This site on nitrogen regulatory protein P-II from Phyllobacteriaceae poses a problem of mixed chemistry. Small nonpolar surfaces lie among basic, acidic and amide side chains, so a binder has to cover the former without stripping water from polar groups that it leaves unpaired.

The target sequence is: MHTYAKKQIQIICERPILKRVQRHLTQAGVKGFTVFPALSGSGSEGEWDREGMIGDAGQMVMVLVVLDPQDLDRVLADIFDVVSAQMGVITISDVEVVRPERF

The starting binder, a 93-residue miniprotein that meets the site with its second and third helices, is: MLKVTFPKTKVDPNEPGEIEFIVPEEYGKLMLAIIKYADELVAKNPKLSEKQRREIYQYALDFMEYIRDNPDLDPKELLELAIRLIQRVAAQN

Predicted starting complex, target first:
């Protein structure tokens, strides 16, 4: 069993800007990401499920990215302005990735 | 079908040309309303930086692309969301 030290980024953003976030990740050379729907939440702008954001257009998503530590600053620079102007948040974690020998 | 055009220079002054959207009339009117709102917001806020003005138009473009790619969404909910997200950029001062 092999483990690899990586960085994990979680990007919370509104669905309408998701496509631009995805383009920035792809252009930065990120090899993959996973998008998760959010059910509800709360932030400085109030609760999103109570303010008429119920429905497809108002739903928040979380984008999960695992990348090499040396790429972190470059990838953050590409997405920060998009996310920071809105209700979004970016979290960064140190993780170990487990890899089967066949990969 | 309605044709809506968006000048690329609104989001990048070095990029000439237009982006065209050909969509059903109700969605085209929604796109025009979003553009009109962005124009009015920029005009009302002369203290906005060039970066903030470009971001306002970038969010308008994000919404127009979202509308084009998701034709079953409720137009009223989309306009309200677009207004809220665009207003946040102007409120960052």
């Amino acid at each position: 069993m092999h483990t690899y030290a990586k960085k994990q980024i979680q990007i919370i953003c509104e669905r309408p800007i998701l496509k631009r976030v995805q383009r920035h990740l792809t252009q930065a050379g990120v090899k993959g990401f996973t998008v998760f729907p959010a059910l509800s939440g709360s932030g400085s702008e109030g609760e999103w499920d109570r303010e008429g954001m119920i429905g497809d257009a108002g739903q928040m998503v979380m984008v999960l990215v695992v990348l090499d530590p040396q790429d972190l600053d470059r990838v953050l620079a590409d997405i920060f302005d998009v996310v920071s102007a809105q209700m979004g948040v970016i979290t960064i974690s140190d993780v170990e990735v487990v890899r089967p020998e066949r990969f | 079908m309605l044709k809506v055009t968006f000048p690329k220079t609104k989001v990048d002054p070095n990029e000439p040309g237009e982006i065209e959207f050909i969509v059903p009339e109700e969605y085209g009117k929604l796109m025009l309303a979003i553009i009109k709102y962005a124009d009015e917001l920029v005009a009302k806020n002369p203290k906005l930086s060039e970066k903030q003005r470009r971001e306002i138009y970038q969010y308008a473009l994000d919404f127009m692309e979202y509308i084009r790619d998701n034709p079953d969404l409720d137009p009223k909910e989309l306009l309200e969301l677009a207004i809220r997200l665009i207003q946040r950029v102007a409120a960052q001062n």

Every structure and binding effect described here is computed rather than measured. Each variant is compared with the parent sequence, meaning the best design up to that point.

## Variant 1: Leu73→His

The Leu73→His variant is predicted to bind about as strongly as the parent sequence. Leucine at this loop position has no lasting contact with the target. Histidine rests against target Gly55, and binder Glu77 now meets target Ile54, but these additions apparently contribute little. The substitution is not kept.

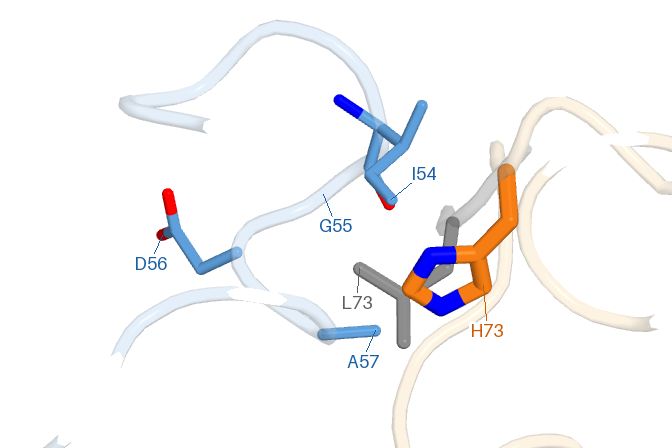
Leu73→His, with the old side chain in gray, the new one in orange, and target Ile54, Gly55, Asp56 and Ala57 in blue. In every panel, a dashed line is a polar contact in that particular model; some don't hold up in repeat predictions, and the text doesn't count them.

## Variant 2: Leu85→Glu

Leu85→Glu renders the binder less potent in the prediction. On helix 3, the leucine lies against target Glu14 and Gln86, and its backbone hydrogen-bonds to that glutamine. The variant cannot be placed reliably on the target, so its contacts are unknown. A negative charge beside target Glu14 is plausibly a poor replacement for nonpolar packing. Leucine stays.

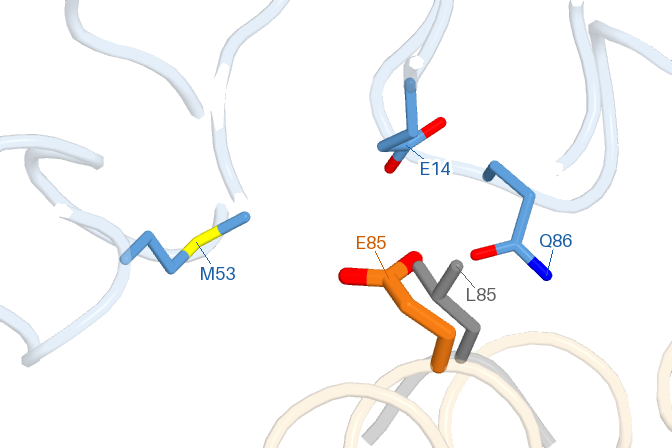
Leu85→Glu, laid onto the parent's pose, with target Glu14, Met53 and Gln86.

## Variant 3: Tyr66→Val

With Tyr66→Val, predicted binding falls far below that of the parent sequence. The tyrosine extends from helix 2 to cover target Arg15 and Pro16, whereas the valine variant yields no trustworthy bound arrangement. Short and branched near the backbone, valine probably lacks the reach for this surface, and it is also less suited to a helix. Tyrosine is retained.

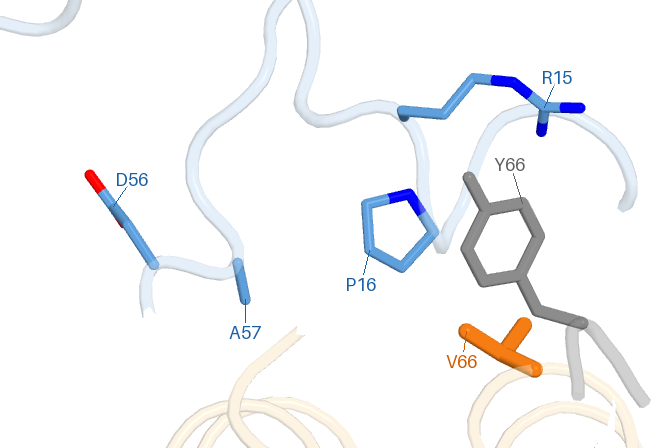
Tyr66→Val with target Arg15, Pro16, Asp56 and Ala57.

## Variant 4: Gln92→Asn

Gln92→Asn is expected to be a wash for binding. The glutamine on helix 3 leans on target Ala85, while the shorter asparagine hydrogen-bonds to that residue's backbone. One modest interaction seems to replace another, and the parent sequence stands.

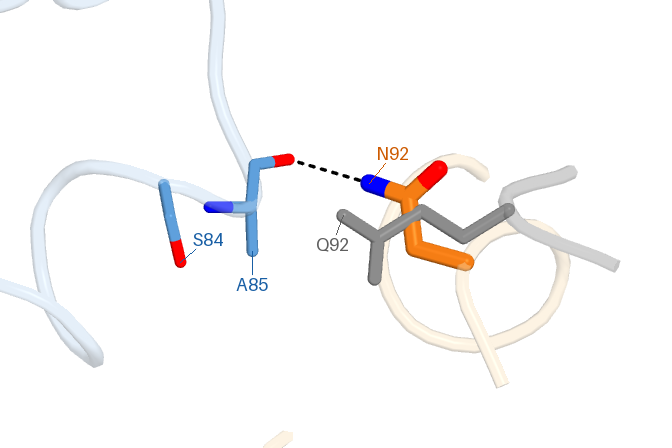
Gln92→Asn beside target Ser84 and Ala85.

## Variant 5: Tyr59→Leu

The Tyr59→Leu variant is predicted to bind more strongly than the parent sequence. On helix 2, the tyrosine packs against target Ile17, Ala85 and Gln86 and hydrogen-bonds to the backbone of target Val82. Leucine only grazes target Ile17, Arg20 and Gln86, while binder Gln92 gains a hydrogen bond to the backbone of target Ala85.

Less contact at one position can therefore accompany a better design. Perhaps the smaller side chain lets its neighbours settle, or avoids the cost of burying a hydroxyl. Leu59 is carried forward.

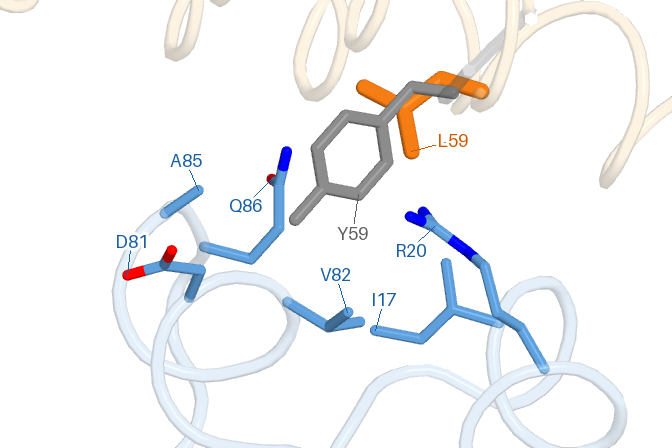
Tyr59→Leu among target Ile17, Arg20, Asp81, Val82, Ala85 and Gln86.

## Variant 6: Leu78→Thr

Leu78→Thr makes the binder more potent in the model. The leucine on helix 3 touches target Ala57, whereas the smaller, more polar threonine has no persistent target partner. The contacts do not explain this gain. Thr78 joins Leu59 in the parent sequence.

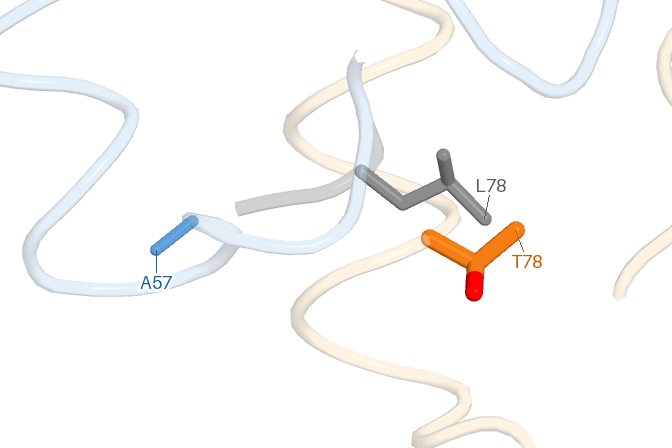
Leu78→Thr near target Ala57.

## Variant 7: Leu85→Tyr

With Leu85→Tyr, predicted binding goes down. In place of leucine's contacts with target Glu14 and Gln86, tyrosine packs against target Glu14, Ile17 and Ser84, hydrogen-bonding to the glutamate and to the serine's backbone.

The whole binder shifts as well. Its Gln58 and Asp62 leave target Arg20 for Arg23, its Glu65 loses a salt bridge to target Arg23, and its Phe63 meets target Ile17. The rigid ring seems to fit only by disturbing the wider interface, so leucine stays.

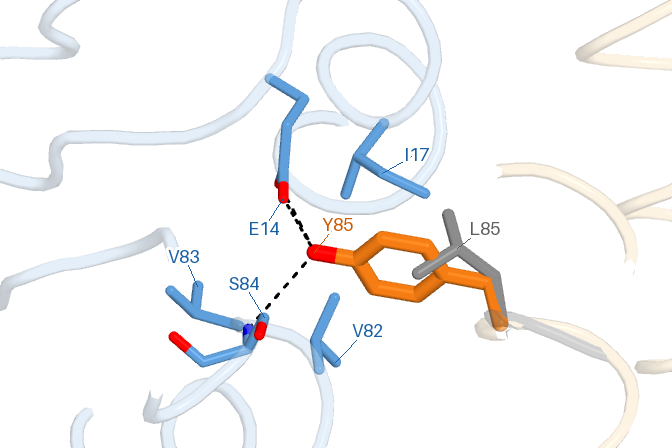
Leu85→Tyr, with the old binder laid onto the new pose, among target Glu14, Ile17, Val82, Val83 and Ser84.

## Variant 8: Leu85→Met

Leu85→Met is a predicted improvement in binding. Methionine preserves leucine's packing against target Glu14 and Gln86 and the backbone hydrogen bond to the latter, and it also reaches target Pro16. Binder Gln92 loses its hydrogen bond to the backbone of target Ala85.

An unbranched, flexible chain probably suits this space because it extends the nonpolar contact without glutamate's charge or tyrosine's bulk. Met85 enters the parent sequence.

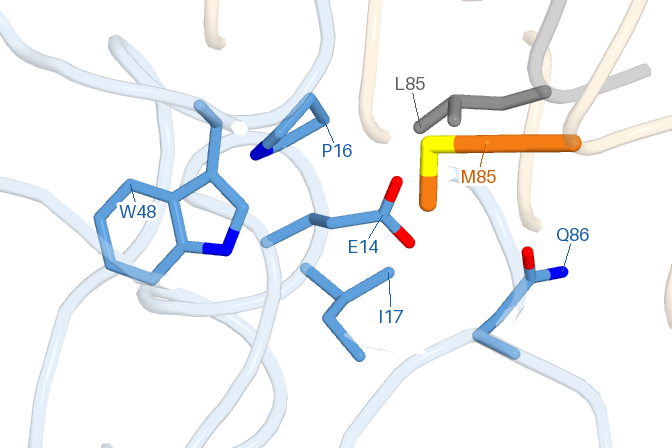
Leu85→Met among target Glu14, Pro16, Ile17, Trp48 and Gln86.

## Variant 9: Lys51→Arg

The Lys51→Arg variant is computed to bind about as well as the parent sequence. This helix 2 lysine forms a salt bridge with target Asp81 in the starting design but only brushes it in the current parent. Arginine keeps the charge, finds no stable contact and is not adopted.

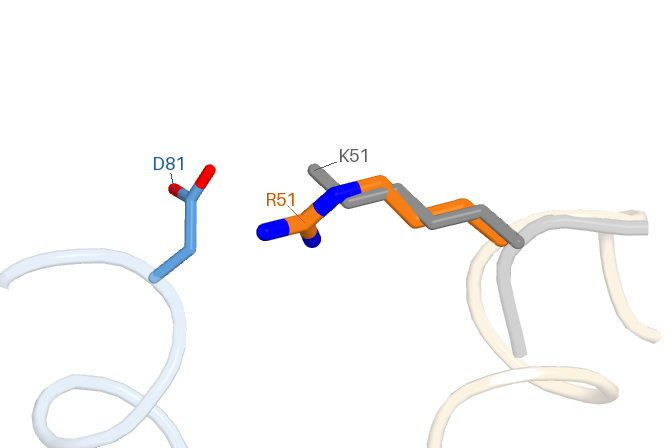
Lys51→Arg near target Asp81.

## Variant 10: Val11→Ile

Val11→Ile leaves predicted potency essentially unchanged. Neither side chain engages the target from this binder loop, so the extra carbon has no target surface to cover. Valine remains.

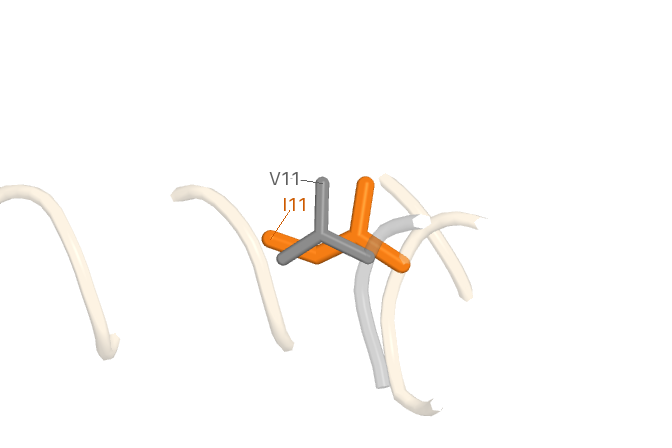
Val11→Ile, with no target residue close enough to be drawn.

## Variant 11: Arg88→Asn

With Arg88→Asn, predicted binding is flat. The arginine on helix 3 forms salt bridges with target Glu14 and Asp56, hydrogen-bonds to target Gln86, and lies against that residue and target Met87. Asparagine keeps a hydrogen bond to the glutamine and rests on target Ala85.

Meanwhile, binder Arg84 picks up a salt bridge to target Glu14, which may explain why the lost charge costs so little. The parent sequence keeps Arg88.

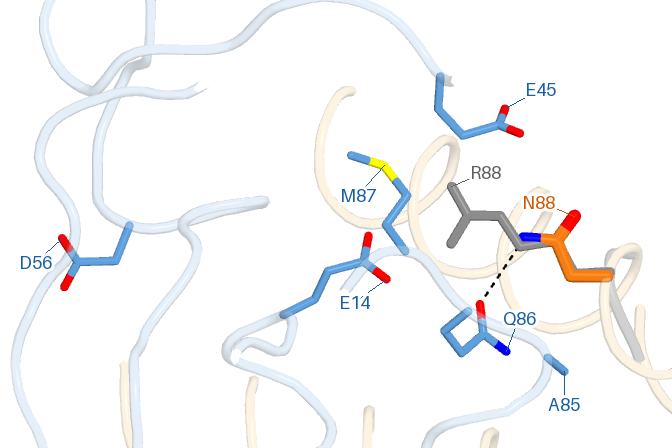
Arg88→Asn among target Glu14, Glu45, Asp56, Ala85, Gln86 and Met87.

## Variant 12: Arg84→Tyr

Arg84→Tyr is expected to impair binding. The arginine on helix 3 pairs with target Asp56, whereas tyrosine merely skims target Glu14. Binder Met85 loses its packing and backbone hydrogen bond with target Gln86, and binder Gln92 comes off target Ala85.

New contacts from binder Glu55 to target Ala85 and Gln86, and from binder Leu59 to target Gln86, apparently fail to compensate. The salt bridge may help seat helix 3, and Arg84 is retained.

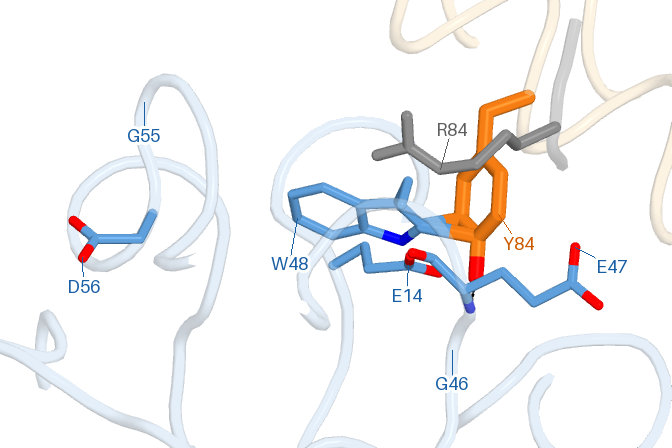
Arg84→Tyr with target Glu14, Gly46, Glu47, Trp48, Gly55 and Asp56.

## Variant 13: Arg68→Tyr

The Arg68→Tyr variant roughly matches the parent sequence in predicted binding. The arginine on helix 2 sits near the like charge of target Lys19. Tyrosine removes that pairing but makes no consistent contact of its own. Any repulsion is probably weak, perhaps screened by water, and the substitution is set aside.

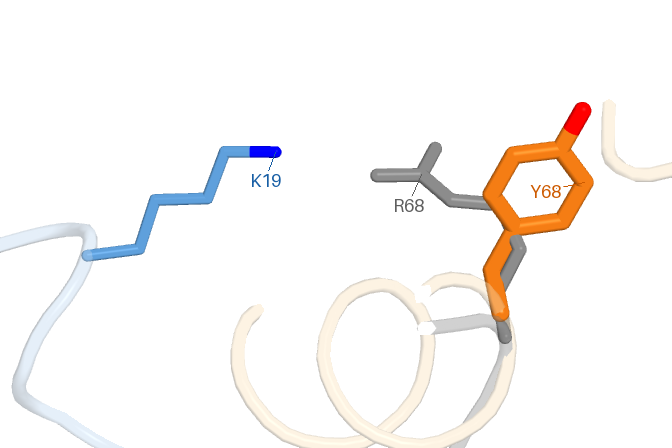
Arg68→Tyr near target Lys19.

## Variant 14: Lys51→Glu

Lys51→Glu renders the binder neither more nor less potent in the model. Lysine's glancing contact with target Asp81 disappears, and glutamate finds no partner. Since both arginine and a charge reversal are tolerated, this position seems to matter little. Lysine stays.

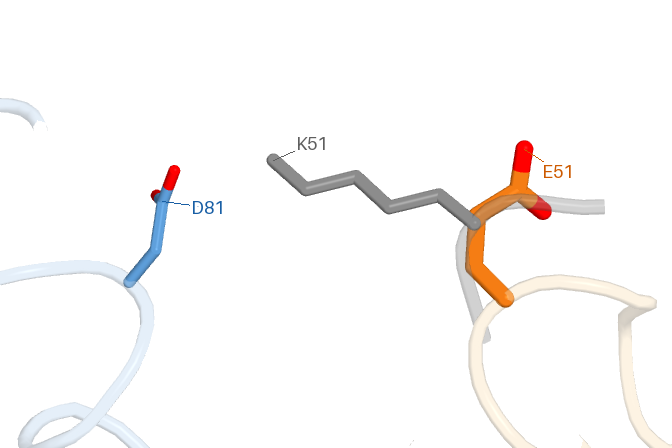
Lys51→Glu near target Asp81.

## Variant 15: Tyr66→Val

With Tyr66→Val on the current parent sequence, predicted binding is down. This time the contacts can be read: valine holds on to target Pro16 but gives up tyrosine's contact with target Arg15, while binder Leu73 gains one with target Asp56. This supports the idea that valine is too short, and it is not kept.

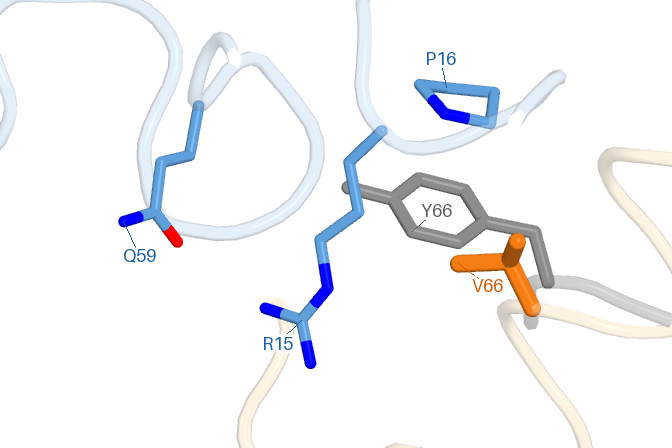
Tyr66→Val with target Arg15, Pro16 and Gln59.

## Variant 16: Tyr66→Leu

Tyr66→Leu is a predicted wash for binding. Like tyrosine, leucine covers both target Arg15 and Pro16, and it adds target Ala57. Binder Leu73 again meets target Asp56. Set beside valine, this suggests that the position needs nonpolar reach more than an aromatic ring. With no clear gain, Tyr66 remains.

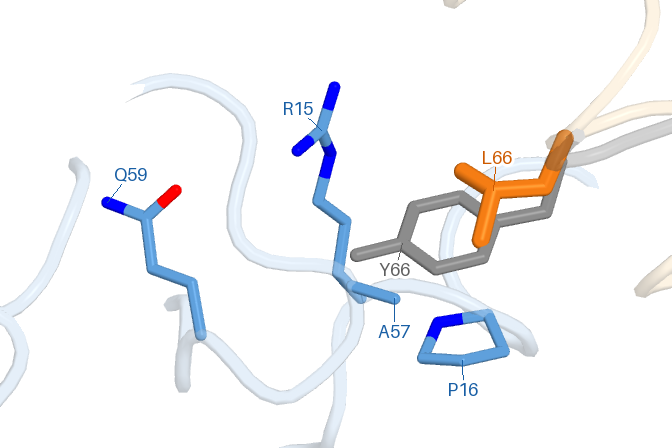
Tyr66→Leu with target Arg15, Pro16, Ala57 and Gln59.

## Variant 17: Glu77→Ser

The Glu77→Ser variant is modelled as binding about as strongly as the parent sequence. The glutamate on helix 3 only just reaches target Ile54, and serine makes similarly faint contact with target Ile54 and Ala57. Neither appears to contribute much, so the parent is unchanged.

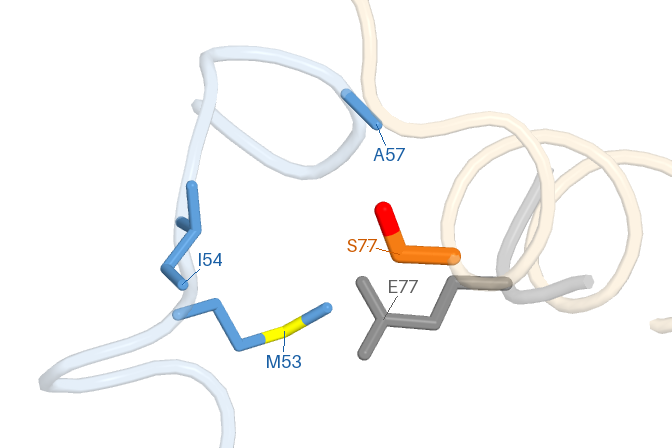
Glu77→Ser near target Met53, Ile54 and Ala57.

## Variant 18: Lys44→Glu

Lys44→Glu leaves the binder's predicted potency about where it is. Neither residue makes sustained contact with the target from helix 1, which probably explains why reversing the charge has so little effect. Lysine is kept.

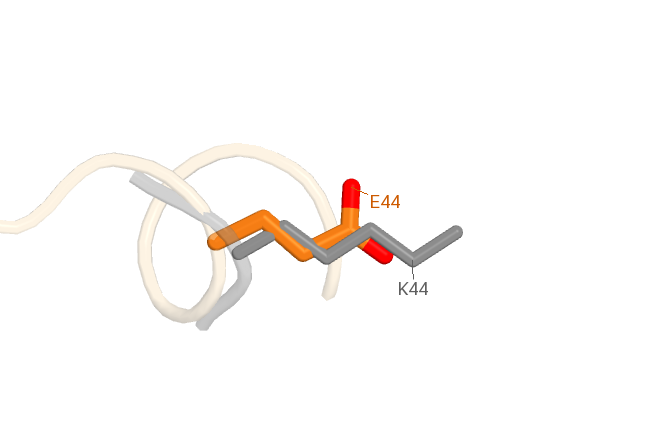
Lys44→Glu, with no target residue near enough to be shown.

## What the target wants

The best design carries Tyr59→Leu + Leu78→Thr + Leu85→Met. It is predicted to bind far better than the starting binder, and its interface is modelled with confidence.

Its sequence is: MLKVTFPKTKVDPNEPGEIEFIVPEEYGKLMLAIIKYADELVAKNPKLSEKQRREIYQLALDFMEYIRDNPDLDPKETLELAIRMIQRVAAQN

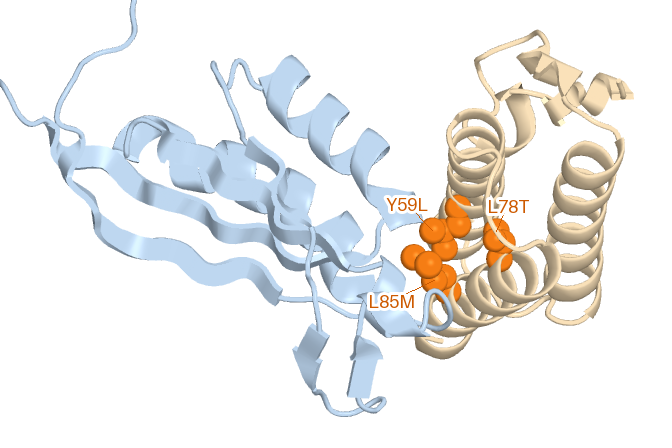
The final complex, with the target in pale blue, the binder in pale orange, and side chains that differ from the start as orange spheres.

The predictions favor a nonpolar cluster around target Pro16, supplied by binder Phe63, Tyr66, Leu81 and Met85. Binder position 66 appears to need enough length to cover target Arg15 too, as tyrosine and leucine do, and position 85 does best with flexible, uncharged methionine. Leucine is preferred to tyrosine at binder position 59, and threonine to leucine at 78, for less certain reasons.

Around this cluster, the modelled charges are complementary. Binder Glu55 and Asp62 pair with target Arg20, binder Glu65 with target Arg23, and binder Asp69 with target Lys19, although no variant tests these acids directly. On helix 3, the predictions favor arginine over tyrosine at position 84, opposite target Asp56, while positions 88 and 92 each tolerate asparagine.

Substitutions at binder positions with little or no target contact mostly leave predicted binding unchanged. What the predictions disfavor in the binder is a short, branched residue at 66, an acid or a bulky ring at 85, and trading the positive charge at 84 for a ring.